Minibinder variants against a Bacteroidota DUF2017 protein

A lone tyrosine marks the binding site on this DUF2017 domain-containing protein from Bacteroidota, a largely helical surface where hydrophobic side chains lie among acidic residues and lysines. All structures here are predicted, and each outcome comes from comparing modelled interfaces, not from measurement.

Target sequence: MNYEIVEMDPYSGSEAKVYSIIPEGEEETLFEKFVDENIVSYKEEIKDILKRLKQIGHTTGARESFFKHEGDNEFVRKYGKYVWALYDDEERKLRLYCLRFANVAIILGGGGYKDKSVIKWQDDEKLSEEARKIMAYAESIIKQLDDGDLYWSNNGTELEGNLKNYDNE

Starting binder, 83 residues: MKSKREKIYERAKEIFDKYADLIREGKEDEVLELILKNEDESAFFKEAGISPASVFKKIKELPGGEDIETIESFFFIIFSRAR

Predicted complex (target, then binder):
Amino acid sequence: MNYEIVEMDPYSGSEAKVYSIIPEGEEETLFEKFVDENIVSYKEEIKDILKRLKQIGHTTGARESFFKHEGDNEFVRKYGKYVWALYDDEERKLRLYCLRFANVAIILGGGGYKDKSVIKWQDDEKLSEEARKIMAYAESIIKQLDDGDLYWSNNGTELEGNLKNYDNE
Amino acid sequence: MKSKREKIYERAKEIFDKYADLIREGKEDEVLELILKNEDESAFFKEAGISPASVFKKIKELPGGEDIETIESFFFIIFSRAR
């Protein structure tokens, strides 16, 4: 799978770095697409998420209490331990899937609206699509971290190396 | 030393701050015209690979009543794809 990891500089700060992913052939990050899809119907929920991202990067770090762990049931444990969902503070209507690396870095994926009748993301088509998508990126990213093509900076907070993962073979 | 992306975000912030009052007034079409007439600003957008028209079209499509901080956040989300 081909993609580029890009930093979301306005949200990245001294407490955490915030990234997202541009899939091959697309212009938008997965996060921008998520915002586009939900800003009209869920304006206040999106505003909560944007505020939380600024807080994560600049004030608190990516505290576990801001997220729900989503990577346990269907995914290989090695990669699924990094798969989490951020949600809005309003009524937890939105789920934004991401990779979470301790409190110091997150890579934003996509997500969607979680209706109250939906018990598990597996029961919703959009949430399932986005959850499986971020898991596929997790597999690729963690494998690159394991082999050293991606690596953490000297202070352990910045992702460096092969941020543009294109299969030229 | 600042990365290419850090320089892009810094310049984008300068341009946003320059036009923030007009953006607060809902005059996105006027801001677009001013950017297109400004050789330095239009060159910046071209070099970043970002269309000024597409940026302000997205901002105009936001629901009414957005505060300037939300508009600024949306503006910068677009620059995450800059080259």
């Amino acid at each position: 799978m081909n993609y580029e990891i890009v930093e979301m500089d306005p949200y990245s700060g001294s407490e955490a770095k915030v990234y997202s992913i541009i899939p091959e052939g697309e212009e938008e990050t997965l996060f921008e697409k998520f915002v586009d899809e939900n800003i009209v119907s869920y304006k206040e929920e999106i505003k909560d998420i944007l505020k939380r991202l600024k807080q994560i990067g600049h004030t608190t770090g990516a505290r576990e209490s801001f997220f729900k762990h989503e990577g346990d049931n269907e995914f290989v444990r090695k990669y699924g331990k990094y798969v989490w969902a951020l949600y809005d503070d309003e009524e937890r209507k939105l789920r934004l899937y991401c990779l979470r690396f301790a409190n110091v870095a997150i890579i934003l994926g996509g997500g969607g609206y979680k209706d109250k009748s939906v018990i598990k993301w597996q029961d919703d088509e959009k949430l399932s699509e986005e959850a499986r998508k971020i898991m596929a990126y997790a597999e690729s990213i963690i494998k690159q971290l394991d082999d050293g093509d991606l690596y953490w900076s000297n202070n352990g907070t910045e992702l460096e190396g092969n941020l543009k993962n294109y299969d030229n073979e | 030393m600042k990365s290419k992306r850090e320089k892009i975000y810094e310049r984008a912030k300068e341009i946003f701050d320059k036009y923030a009052d007009l953006i607060r007034e809902g005059k996105e079409d006027e801001v677009l015209e001013l950017i297109l007439k400004n050789e330095d600003e239009s060159a910046f957008f071209k070099e970043a690979g970002i269309s000024p028209a597409s940026v302000f079209k997205k901002i105009k499509e936001l629901p009414g009543g957005e505060d300037i901080e939300t508009i600024e956040s949306f503006f910068f989300i677009i620059f995450s794809r800059a080259r």

Trial 1. Changing serine 73 to aspartate in the binder's fifth helix lowers predicted affinity. The serine only grazes the target's Tyr11, Leu50 and Lys54, and the variant cannot be placed reliably. A charge beside hydrophobic residues may cost more than the starting interface can absorb.

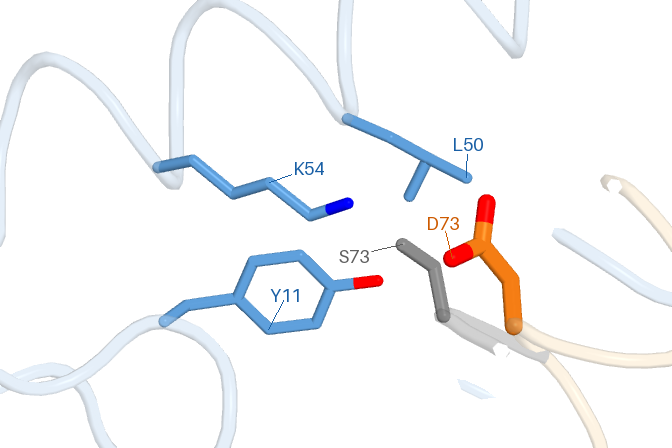
Serine 73 (gray) to aspartate (orange), with target Tyr11, Leu50 and Lys54 in blue. The close-ups each come from a single predicted structure, whose polar contacts are dashed; the text goes by what most predictions agree on, which may be fewer bonds.

Trial 2. With arginine 81 changed to phenylalanine, the modelled interaction gets weaker. Near the end of the fifth helix, the arginine lies against the target's Glu27 and Glu28 and forms salt bridges with Glu27 and Glu32. The variant's position is uncertain, plausibly because a nonpolar ring cannot pair with this acidic cluster.

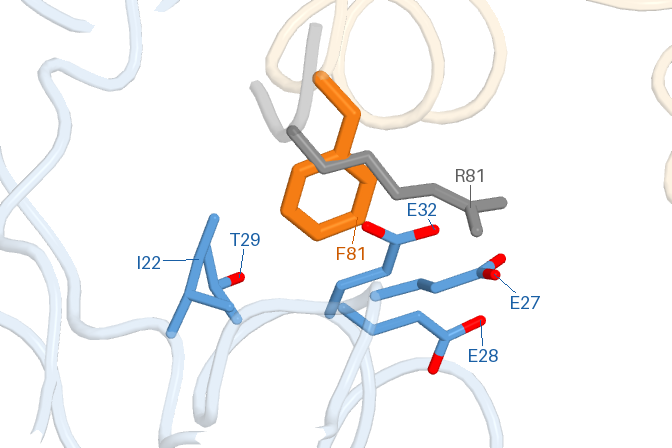
Arginine 81 to phenylalanine, near target Glu27, Glu28 and Glu32.

Trial 3. Isoleucine 77 to leucine, also in the fifth helix, gives lower predicted affinity. The isoleucine nestles against the target's Tyr11, Phe31 and Glu32, whereas leucine yields no dependable arrangement. These side chains are isomers, so the fit probably depends on where they branch.

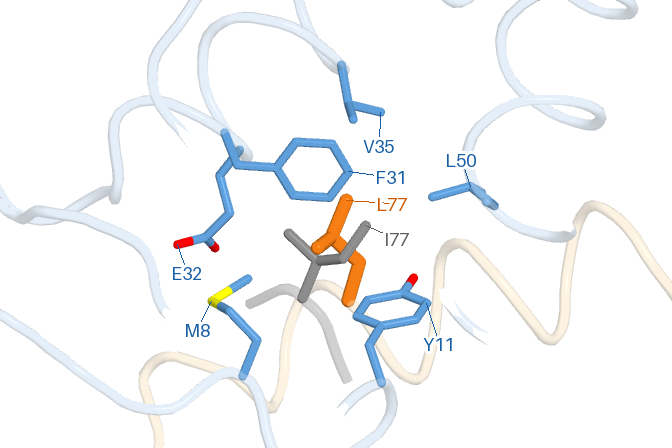
Isoleucine 77 to leucine, among target Tyr11, Phe31, Glu32 and Val35.

Trial 4. Changing aspartate 67 to isoleucine, in the loop before the fifth helix, weakens the modelled interaction. The aspartate forms a salt bridge with the target's Lys47. Isoleucine cannot do so, which may be why the variant finds no clear placement.

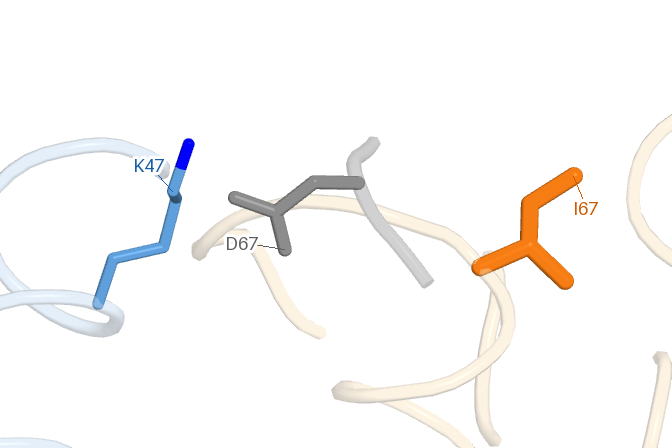
Aspartate 67 to isoleucine beside target Lys47, with the variant overlaid on the earlier design's pose.

Trial 5. Arginine 81 goes to tyrosine, and predicted affinity is lower. As with phenylalanine, the complex is poorly defined, suggesting that a hydroxyl cannot replace the positive charge facing the target's Glu27 and Glu32. The starting design remains the running best.

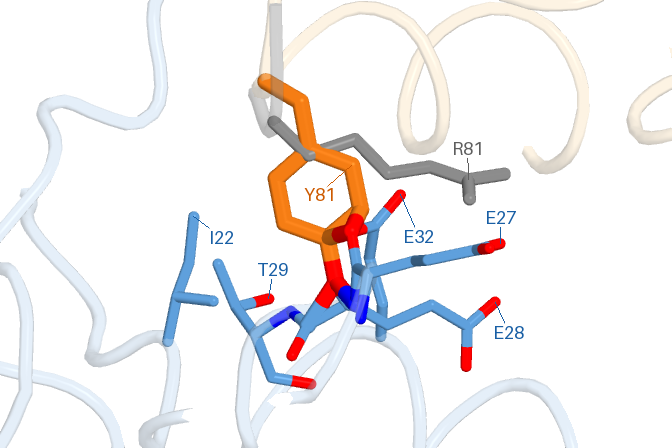
Arginine 81 to tyrosine, near target Glu27, Glu28 and Glu32.

Trial 6. Changing threonine 70 to leucine in the fifth helix makes the modelled interaction much stronger. Threonine rests on the target's Lys47, while leucine also reaches Ile39 and Lys43. The larger nonpolar side chain probably fills the space between that isoleucine and the lysines' hydrocarbon stems. Nearby, binder Asp67 gains packing and a salt bridge with target Lys43, and binder Phe74 meets target Asp36. Leu70 is carried forward.

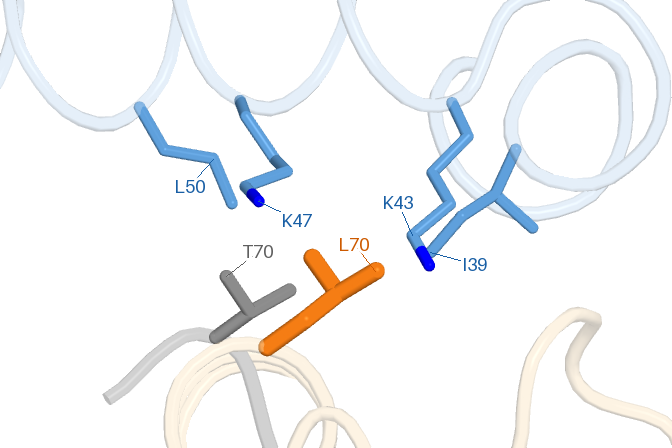
Threonine 70 to leucine, with target Ile39, Lys43, Lys47 and Leu50.

Trial 7. Leucine 70 to alanine leaves predicted affinity far lower than that of the running best. No reliable complex emerges. A methyl group is presumably too short to span the target's Ile39, Lys43 and Lys47 as leucine does.

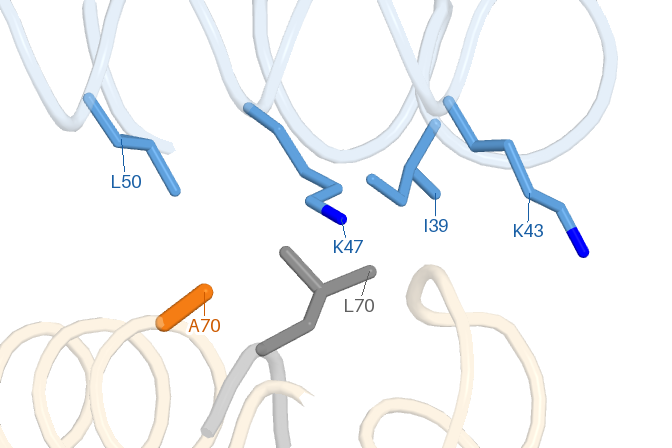
Leucine 70 to alanine, with target Ile39, Lys43, Lys47 and Leu50.

Trial 8. Serine 73 to aspartate, now alongside Leu70, leaves predicted affinity about the same. Where serine brushes the target's Tyr11 and Leu50, aspartate rests on Leu50 and forms a salt bridge with Lys54, while binder Phe74 loses contact with target Asp36. The bridge may just offset the cost of taking the charge partly out of water, and the firmer interface may explain the tolerance absent in trial 1. Serine stays.

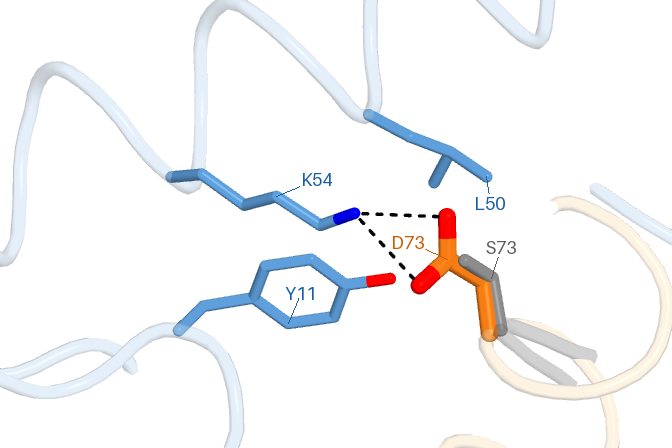
Serine 73 to aspartate, beside target Tyr11, Leu50 and Lys54.

Trial 9. Arginine 5 to proline, proline 63 to isoleucine and leucine 70 to valine together make the modelled interaction much weaker. In the first helix, proline gives up the arginine's salt bridge with target Asp9 and hydrogen bond to the backbone of target Glu7, and may distort the helix. In the loop, Ile63 only skims the target's Ile39 and Lys43, where Pro63 sits against Val40 and Lys43. Val70 retains only target Lys47. Binder Asp67 also loses target Lys43, and binder Arg81 its bridge to target Glu27. No single change can be assigned the loss.

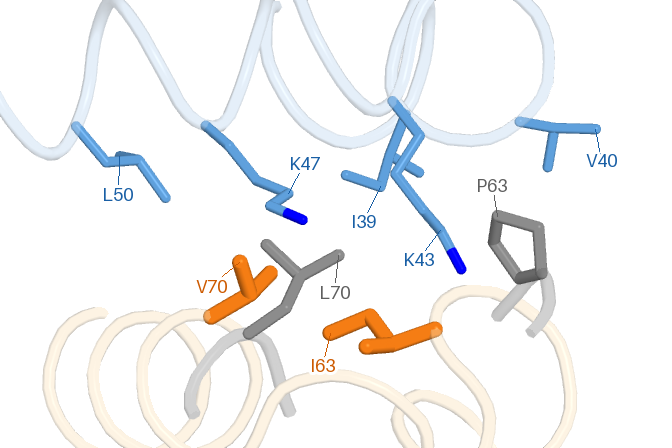
Leucine 70 to valine and proline 63 to isoleucine, with target Ile39, Val40, Lys43 and Lys47.

Trial 10. With phenylalanine 74 changed to tyrosine in the fifth helix, predicted affinity is higher. Phenylalanine lies on the target's Val35 and Asp36; tyrosine covers Val35 and Ile39 and hydrogen-bonds to Asp36. Binder Ile78 also gains contact with target Glu32. A ring with a polar tip seems suited to this border between hydrophobic and acidic surface. Tyr74 joins the running best.

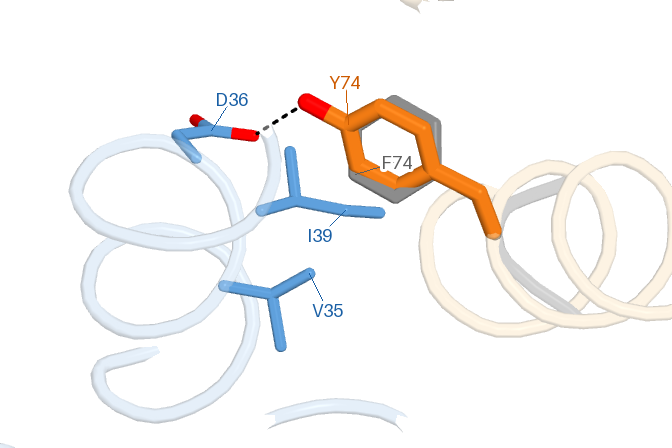
Phenylalanine 74 to tyrosine, with target Val35, Asp36 and Ile39.

Trial 11. Serine 73 to aspartate, on the Tyr74 design, leaves the modelled interaction essentially unchanged. Faint contacts again give way to packing against target Leu50 and a salt bridge with target Lys54, apparently the same even trade as in trial 8. The change is not kept.

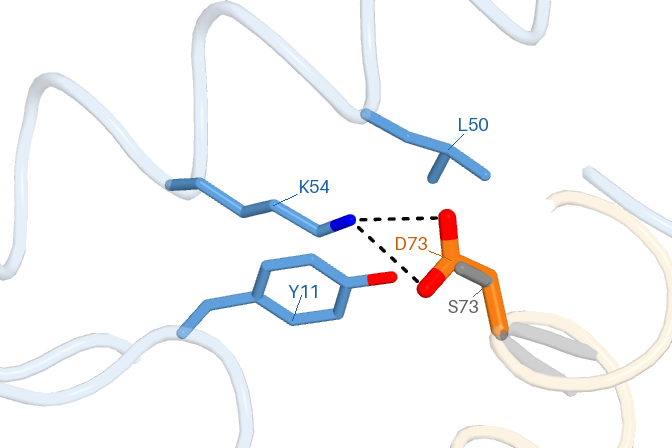
Serine 73 to aspartate, facing target Tyr11, Leu50 and Lys54.

Trial 12. Arginine 5 becomes lysine, and predicted affinity holds level. Lysine preserves the hydrogen bond to the target's Glu7 backbone and the salt bridge with Asp9, so either positive side chain seems to serve. Added packing, of Lys5 on target Asp9 and binder Lys58 on target Asp36, brings no evident benefit. Arg5 stays.

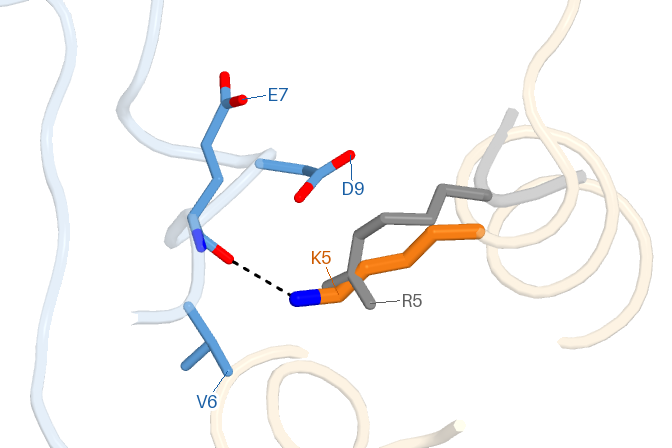
Arginine 5 to lysine, beside target Val6, Glu7 and Asp9.

Trial 13. Combining arginine 5 to lysine, tyrosine 74 to methionine and serine 80 to asparagine gives far lower predicted affinity. The binder has no trustworthy placement. Since Lys5 alone is tolerated, suspicion falls on the other two changes, which are not separated. Methionine lacks the ring and hydroxyl that meet the target's Val35, Ile39 and Asp36, and asparagine may crowd the spot where the fifth helix's Ser80 touches target Met8.

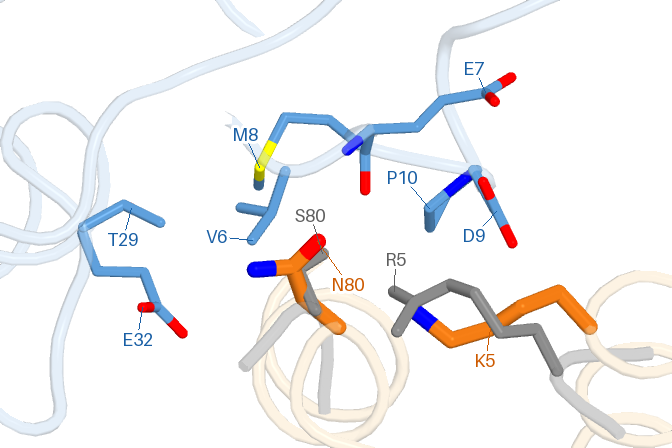
Serine 80 to asparagine and arginine 5 to lysine, with target Glu7, Met8 and Asp9.

Trial 14. Alanine 53 to glutamate, glutamate 61 to lysine and tyrosine 74 to phenylalanine together make the modelled interaction stronger. In the fourth helix, position 53 makes no lasting target contact either way. Further along it, Glu61 hardly reaches target Val40, whereas Lys61 lies against it and engages target Asp36 through a salt bridge and a backbone hydrogen bond. Phe74 exchanges the hydrogen bond to Asp36 for packing, and binder Lys58 likewise exchanges its salt bridge there. Binder Glu66 gains a bridge to target Lys43 and binder Ile77 reaches target Val35, while binder Arg81 leaves target Glu28. The charge reversal at 61 is a plausible contributor, though it is not isolated. All three changes are carried forward.

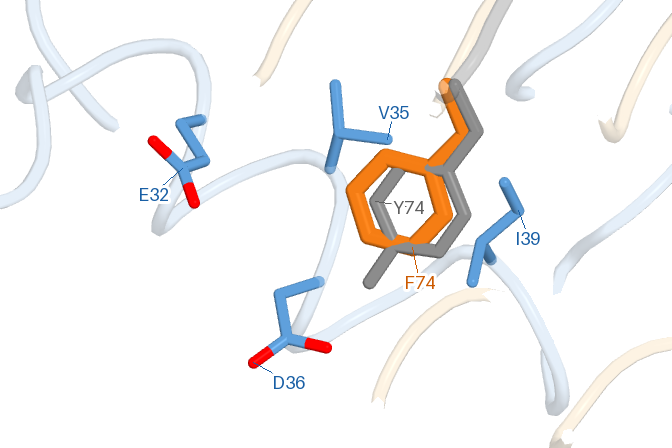
Tyrosine 74 to phenylalanine, with target Glu32, Val35, Asp36 and Ile39.

Trial 15. Phenylalanine 74 to tyrosine this time makes no appreciable difference to predicted affinity. The hydrogen bond to target Asp36 returns, as does binder Lys58's salt bridge, but binder Lys61 loses its polar links to that aspartate. Binder Arg81 shifts its packing from target Glu27 to Glu28. Tyr74 and Lys61 may compete for Asp36, which would explain why the hydroxyl helps only in the earlier design. Phe74 stays.

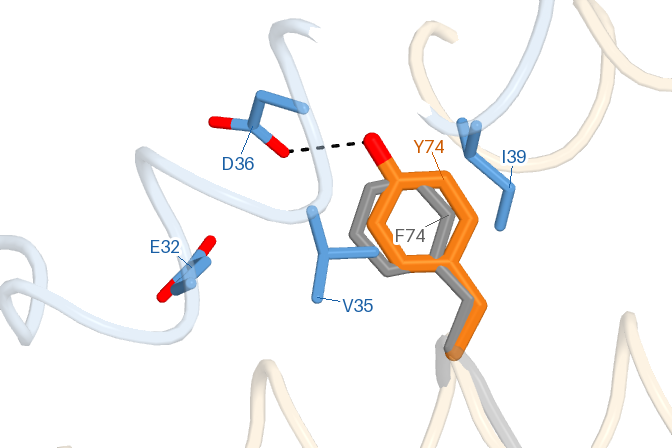
Phenylalanine 74 to tyrosine, with target Glu32, Val35, Asp36 and Ile39.

Trial 16. With aspartate 67 to proline, leucine 70 to isoleucine and phenylalanine 76 to isoleucine, the modelled interaction gets much weaker. The variant cannot be positioned with confidence. Proline cannot make Asp67's salt bridges with the target's Lys43 and Lys47, and isoleucine, branched near the backbone, may fit position 70 less well than leucine. Phe76, in the fifth helix, only brushes target Pro10, so its contacts explain little. The individual effects remain unresolved.

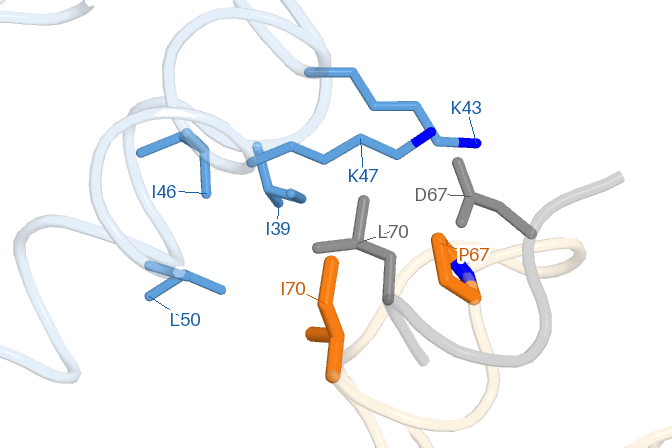
Leucine 70 to isoleucine and aspartate 67 to proline, with target Ile39, Lys43 and Lys47.

The overall best is the design from trial 14, with a confidently modelled interface and far higher predicted affinity than the start. Its net changes are alanine 53 to glutamate, glutamate 61 to lysine and threonine 70 to leucine.

Final binder: MKSKREKIYERAKEIFDKYADLIREGKEDEVLELILKNEDESAFFKEAGISPESVFKKIKKLPGGEDIELIESFFFIIFSRAR

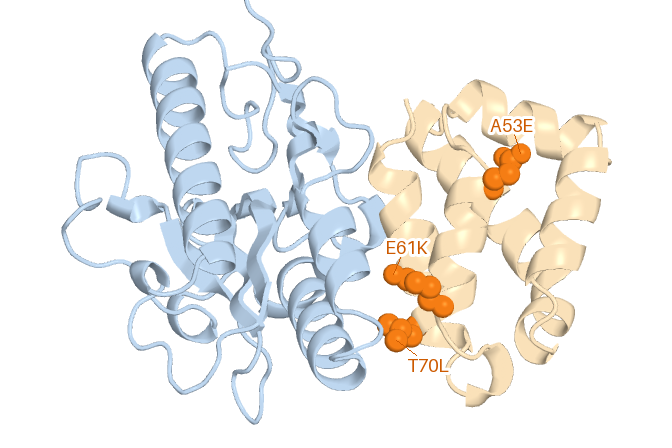
The whole final complex, with the target pale blue, the binder pale orange and side chains that differ from the start as orange spheres.

Against this target, the predictions favor a hydrophobic stripe along the binder's fifth helix: leucine at 70 for the target's Ile39, Lys43 and Lys47, phenylalanine or tyrosine at 74 over Val35 and Ile39, and isoleucine at 77 against Tyr11 and Phe31. Around it they favor complementary charges, with arginine at 81 for target Glu27 and Glu32, aspartate at 67 for the target's lysines, and arginine or lysine at 5 for target Asp9. Binder Lys58 also faces the acidic patch, where target Asp36 appears well served by either Tyr74 or Lys61, with no further predicted gain from both.

The predictions disfavor alanine or threonine at 70, leucine at 77, aromatic rings at 81 and isoleucine at 67, and find no benefit in aspartate at 73. Valine or isoleucine at 70, methionine at 74, asparagine at 80 and proline at 5 or 67 are also suspect, although each appears only in combination with other changes.